Side-chain changes in a nanobody directed at a GAF domain-containing protein

Target, a GAF domain-containing protein from Gammaproteobacteria: MFNKRLLMNNISELLESLSRNSNHPQDAFSKFYEFVNETIGLKLLTLTTFDISNAVAQRVYSNMPIEYPVSGIKPIEKSTWTEIVLDNHKSFIANNIDDIAKVFSDFKLIQSLGCESVCNLPIVVDGELLGTVNCLDEENYFTAKKIKELEQIKLPAISCFLLNLLKKK

Starting nanobody (VHH): QVQLVESGGGLVQPGGSLRLSCAASGFTYNDDPSIWVRQAPGKGPEWIAYIKGEEIKIRDDSTKGRFTISRDNAKNTLYLQMTSLKPEDTALYYCARDSESNNNRIYRGPGTQVTVSS

Co-folded model of the target and the binder:
């Protein structure tokens, strides 16, 4: 059962962290992960930004930085995934490793971390995609109920991506 | 004062060749990733070629083996060699890269125009 009081307390803790003059955006991303994990529960979370005008993507956060390190730019390679997520601003969901393997070449690494499902949640503001929250967990984790709960993290994610843009200027 | 400046564009006949340059200033050239992107009028941007350290990617479906990317660290310059040019290669070509010394900020130049026409 989703606890509204817990959600509000976790939002307040995130807001306090965002307000502090500290090592942002890294501190904001770390606190965002803590917020998601405490509110929803998640094995692997990464954050990706997309610069459409330069046709590049960049992983800017990972809670498992050895396996999925923060990276420099990489070209956005056109695919069914980019059509769903980048072009149509819809979540990509796969709830087993076979479906992940059809889309993600690193499926063996994903599976080795105990993950067999994924939800790539697009974060859109004013019609512009700021990035994705990439959520991975065990098989069949992303049910209709869980996807509805993930709507709660969108506004916090927006704030973290906007802070990232502010720090990069 | 990080700056990227492209050059080497111009008007060329179909079948011709051009070498585009992307000169960098304000940072020491290194293994940070760099990319060539083109944009034709009324179309979205299209990545063409990418280099990071020794890793090179060329967008084969649109370039069909006609383009190569290289880097000259001594001149702090990135190159795109284009051959067998076709009218559909007409576009503004620009380079972009991130720089770890500047918070992984993405920098790009103003571009150089390539026009392939009889």
């Amino acid at each position: 059962m989703f606890n509204k009081r817990l959600l509000m307390n976790n939002i307040s803790e995130l807001l306090e962290s965002l307000s502090r003059n500290s090592n942002h955006p890294q501190d904001a991303f770390s606190k965002f992960y803590e917020f998601v994990n405490e509110t929803i529960g998640l094995k692997l979370l990464t954050l990706t930004t997309f610069d459409i005008s330069n046709a590049v993507a960049q992983r800017v956060y990972s809670n498992m930085p050895i396996e999925y390190p923060v990276s420099g730019i990489k070209p956005i390679e056109k695919s069914t995934w980019t059509e769903i997520v980048l072009d149509n601003h819809k979540s990509f969901i796969a709830n087993n490793i076979d479906d992940i393997a059809k889309v993600f070449s690193d499926f063996k690494l994903i599976q080795s971390l105990g993950c067999e499902s994924v939800c790539n949640l697009p974060i859109v503001v004013d019609g512009e995609l700021l990035g994705t929250v990439n959520c991975l967990d065990e098989e069949n984790y992303f049910t209709a109920k869980k996807i509805k709960e993930l709507e709660q993290i969108k506004l916090p994610a927006i704030s973290c991506f906007l802070l990232n843009l502010l720090k990069k200027k | 004062q990080v700056q990227l400046v492209e050059s080497g564009g111009g008007l060329v006949q179909p079948g011709g060749s051009l070498r585009l340059s992307c000169a960098a200033s304000g940072f020491t050239y290194n293994d940070d990733p760099s990319i060539w992107v083109r944009q034709a009028p009324g179309k979205g941007p299209e990545w063409i070629a990418y280099i990071k350290g020794e890793e090179i990617k060329i967008r084969d479906d649109s370039t069909k083996g006609r383009f190569t990317i290289s880097r000259d660290n001594a001149k702090n310059t990135l190159y795109l060699q284009m051959t067998s040019l076709k009218p559909e290669d007409t576009a503004l070509y620009y380079c972009a890269r991130d720089s770890e010394s500047n918070n992984n900020r993405i920098y790009r130049g103003p571009g150089t125009q390539v026009t392939v026409s009889s």

The site centers on the target's S71–K78 loop and neighboring D51–Q58 segment, with K168 and K169 nearby. The nanobody meets it with both framework and CDR residues. Numbering is sequential along each chain and follows no antibody scheme. All structures and binding outcomes here are computed, not measured. Each mutant is made from, and compared with, the best design so far, called the parent.

K57→H amounts to a large downgrade in predicted binding. In the parent, this CDR2 lysine forms a salt bridge with target E77, whereas the mutant cannot be placed reliably on the target. Histidine is shorter and mostly uncharged, so it probably cannot maintain the bridge.

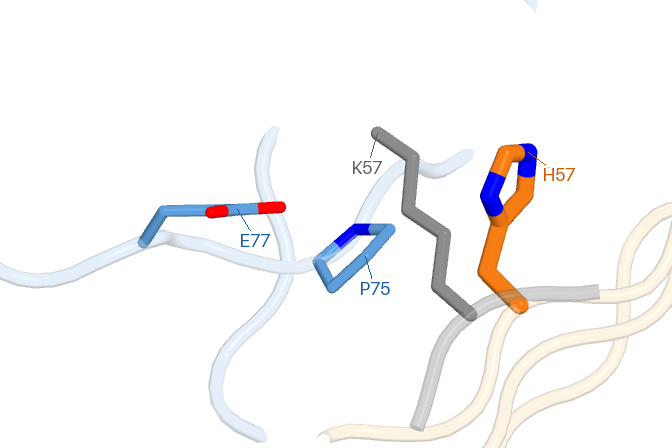
K57→H near target P75 and E77, with the old side chain gray, the new one orange and target residues blue. The close-ups each come from a single predicted structure, whose polar contacts are dashed; the text follows the consensus of the predictions, so the two can differ.

Relative to the parent, P33→Y is predicted to bind far worse. The CDR1 proline rests against target G72 and I73, and with tyrosine no convincing complex emerges. A large ring may not fit so close to the target loop.

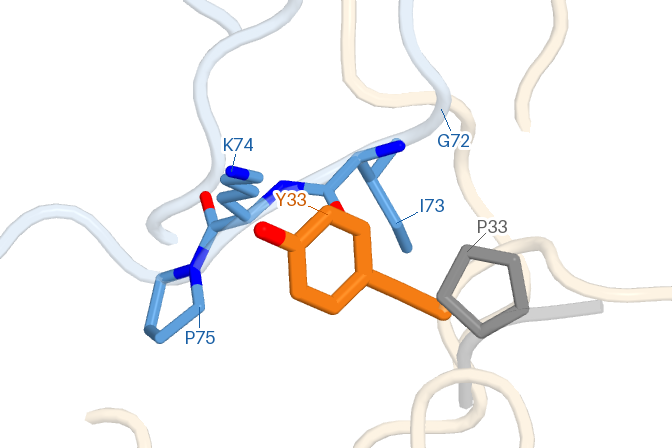
P33→Y laid onto the parent's pose, beside target G72, I73, K74 and P75.

According to the prediction, K52→E makes the nanobody better at holding the target. The CDR2 lysine has no stable partner, but glutamate forms a salt bridge with target K74, suggesting that the charge reversal supplies a missing attraction. Elsewhere, binder Y50 gains a hydrogen bond to that same lysine, binder R105 contacts target K168 and hydrogen-bonds to its backbone, and binder R59 no longer lies near the like charge of target K78. This mutant becomes the parent.

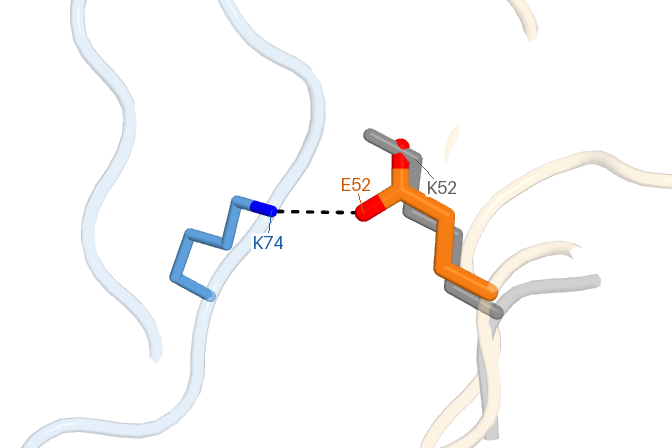
K52→E beside target K74.

Our calculations indicate that Y50→F + N102→D favors complex formation. Removing the hydroxyl at CDR2 position 50 eliminates hydrogen bonds to target K74 and the I73 backbone, but the ring stays against target K74 and P75 and now also packs with I73. Nonpolar contact may therefore matter more here than those bonds. CDR3 position 102 has no lasting contact before or after, and neither change can be credited alone. Both are carried forward.

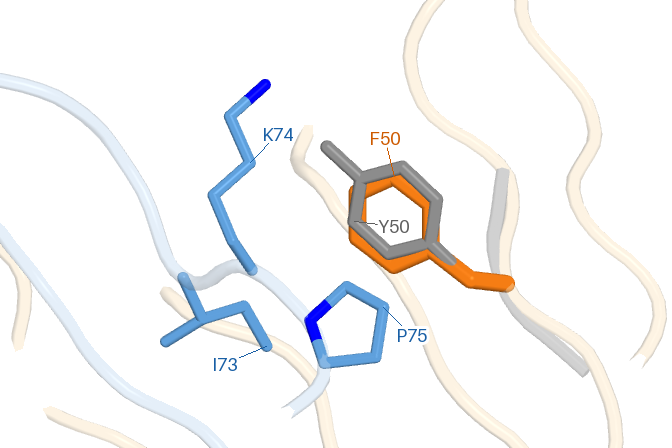
Y50→F with target I73, K74 and P75.

Next to the parent, the F50→R + D98→E mutant is expected to bind far worse. Its placement is uncertain. In the parent, F50 covers target I73 through P75, while D98 in CDR3 lies against target G72 and I73 and hydrogen-bonds to the I73 backbone. Arginine would bring positive charge near target K74, and the longer glutamate could misalign the backbone bond, but the two effects cannot be separated.

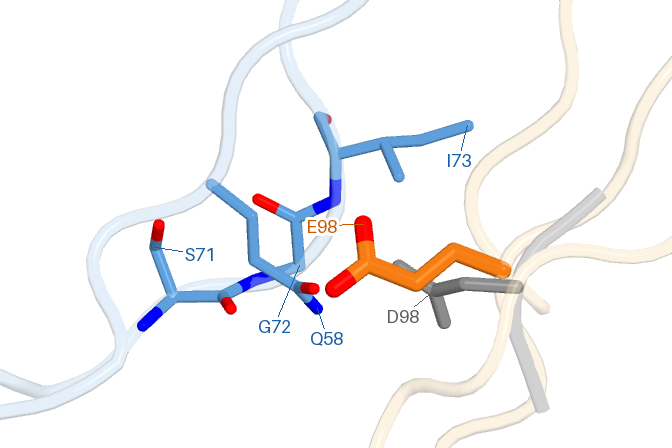
D98→E laid onto the parent's pose, near target Q58, S71, G72 and I73.

P33→A can be regarded as neutral for predicted binding. Alanine touches target I73 just as proline does, and binder I35 gains contact with that residue. A small side chain seems sufficient here, even without the proline ring. The parent keeps P33.

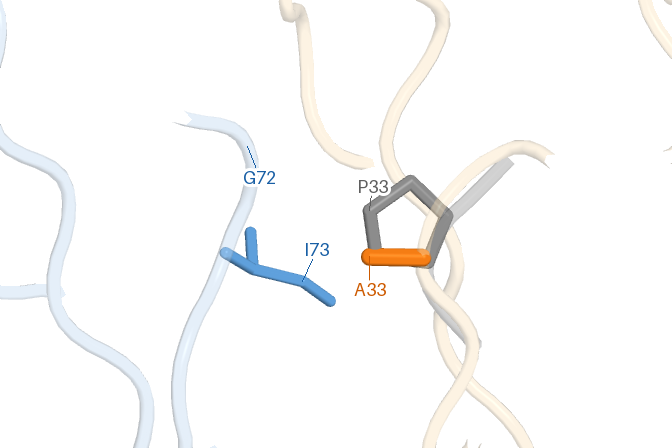
P33→A beside target G72 and I73.

Compared with the parent, A96→Y is modelled as binding far worse. This alanine at the base of CDR3 sits against target N54, and the mutant yields no dependable binding geometry. Tyrosine plausibly overfills a space suited to a methyl group.

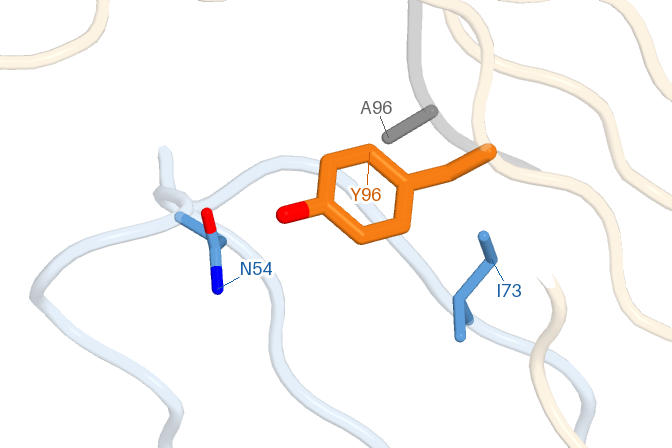
A96→Y near target N54 and I73.

By the prediction, F50→V leaves the nanobody worse at holding the target. Valine still reaches target P75 but not I73 or K74. The salt bridge from binder E52 to target K74 also disappears, as do contacts from binder P33 to target I73 and binder I35 to target P75. Binder I35 now meets target I73 and binder D98 hydrogen-bonds to target Q58, apparently too little to make up for the missing ring.

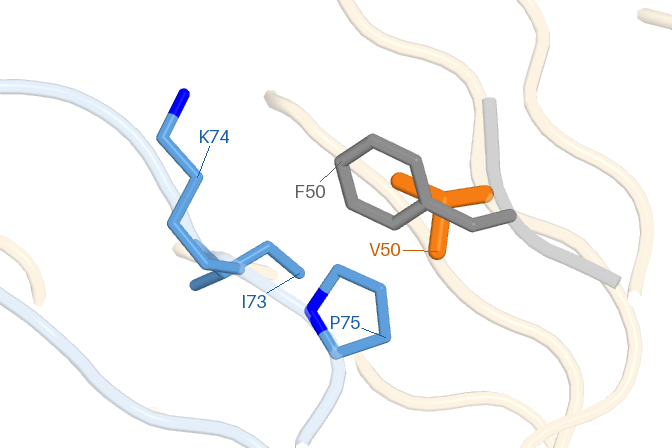
F50→V with target I73, K74 and P75.

The calculations indicate that P33→Y, now made in the current parent, strongly disfavors complex formation. Proline contacts target I73, while the tyrosine mutant again has no well-defined position on the target. The repeat suggests a local lack of room that the intervening changes do not relieve.

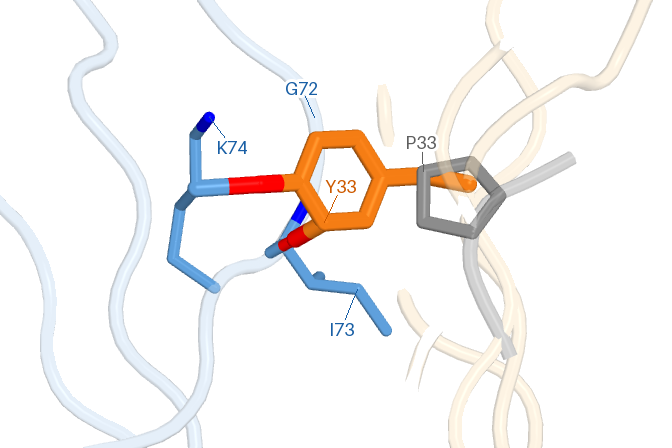
P33→Y beside target G72, I73 and K74.

Set beside the parent, the A96→T mutant binds far worse in the model. Threonine keeps the contact with target N54 and adds a hydrogen bond to it, yet binder V37, W47 and F50 lose their packing against target N54, A55 and I73, respectively. Even this modest, branched enlargement may wedge the surfaces apart at a cost greater than the new bond repays.

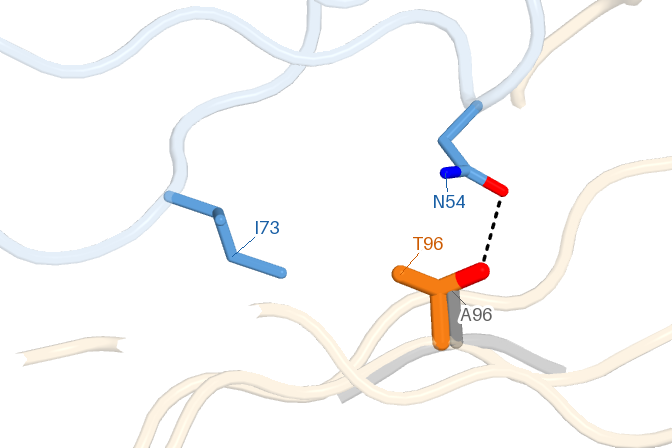
A96→T near target N54 and I73.

K57→N represents a downgrade in predicted binding. The salt bridge to target E77 is lost, and asparagine finds no consistent partner, presumably lacking both the reach and the charge. Binder P33 and W47 also come away from target I73 and A55, respectively.

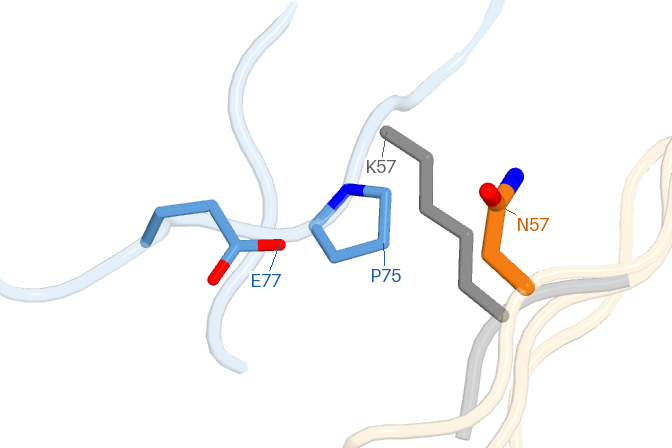
K57→N near target P75 and E77.

Relative to the parent, F50→N is expected to bind far worse. Like valine, asparagine touches only target P75. Binder I35 gains target I73 and binder D98 hydrogen-bonds to target Q58, while binder P33 and W47 lose target I73 and A55. A small polar group probably covers this largely nonpolar patch even less well than a small hydrophobic one.

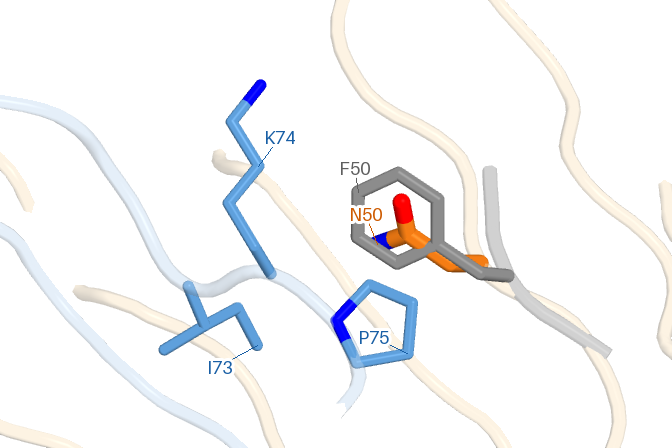
F50→N with target I73, K74 and P75.

According to the model, K57→Y makes the nanobody much worse at holding the target. Tyrosine gives up the salt bridge to target E77 without settling against anything else, and binder W47 and F50 lose contact with target A55 and K74, respectively. Bulk appears to be no substitute for positive charge.

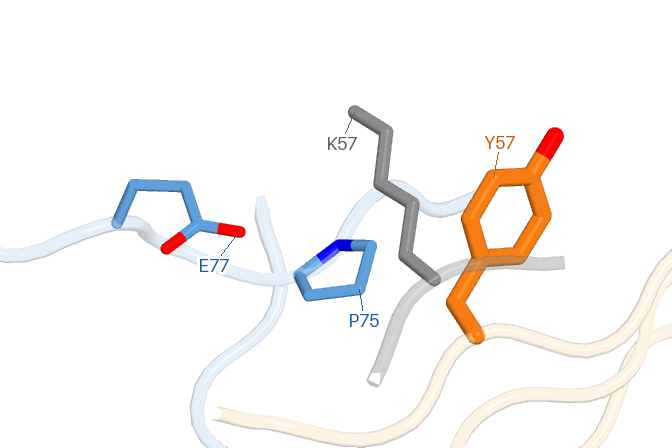
K57→Y near target P75 and E77.

Our calculations indicate that P33→W strongly disfavors complex formation. Where proline nestles against target I73, tryptophan gives no trustworthy arrangement of the two proteins. Crowding is the likely cause, consistent with the results for tyrosine and alanine.

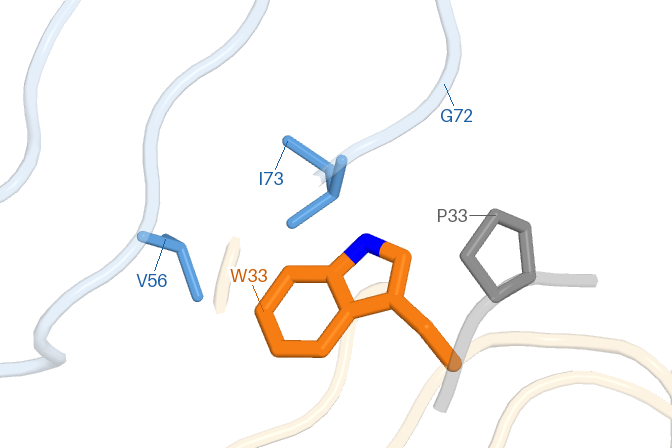
P33→W beside target V56, G72 and I73.

Next to the parent, the N104→R mutant is predicted to bind better. The CDR3 asparagine only grazes target Q58, V70 and K168. Arginine lies against target S71 and G72 and hydrogen-bonds through its own backbone to target Q58, while binder I35 gains contact with target I73. No new salt bridge appears, so the benefit may come from reach and loop placement more than charge. The change is kept.

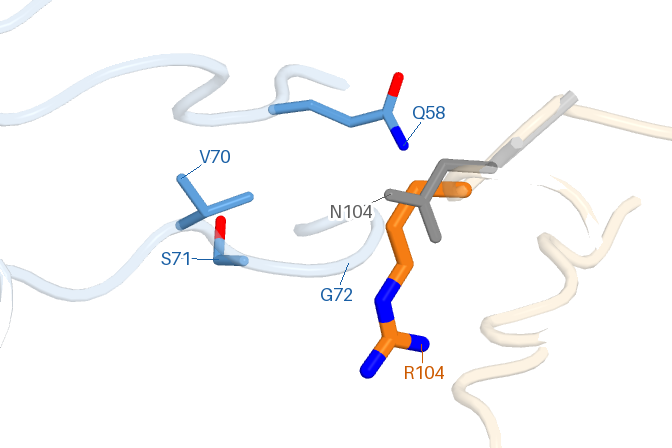
N104→R with target Q58, V70, S71 and G72.

The best design overall carries Y50→F + K52→E + N102→D + N104→R and is predicted to bind far better than the starting nanobody, with a confidently modelled interface.

Its sequence is: QVQLVESGGGLVQPGGSLRLSCAASGFTYNDDPSIWVRQAPGKGPEWIAFIEGEEIKIRDDSTKGRFTISRDNAKNTLYLQMTSLKPEDTALYYCARDSESDNRRIYRGPGTQVTVSS

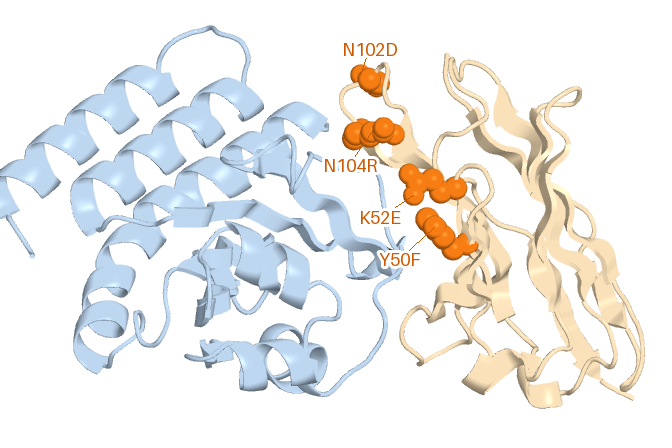
The whole final complex, with the target pale blue, the binder pale orange and side chains that differ from the start as orange spheres.

The predictions favor a binder that covers the target's S71–K78 loop closely and complements its charges. On the binder, that means an aromatic ring at 50 over target I73 through P75, an acid at 52 facing target K74, lysine at 57 facing target E77, and a long side chain such as arginine at 104 along target S71 and G72. Binder W47, Y94 and D98 hydrogen-bond to the target backbone in both the starting and best designs, although none is varied alone. Binder positions 33 and 96 are best kept small, with proline or alanine at 33 and alanine at 96. The predictions argue against aromatic bulk at either position, small residues at 50, uncharged replacements at 57, and a hydrogen bond at 96 gained at the expense of the surrounding packing.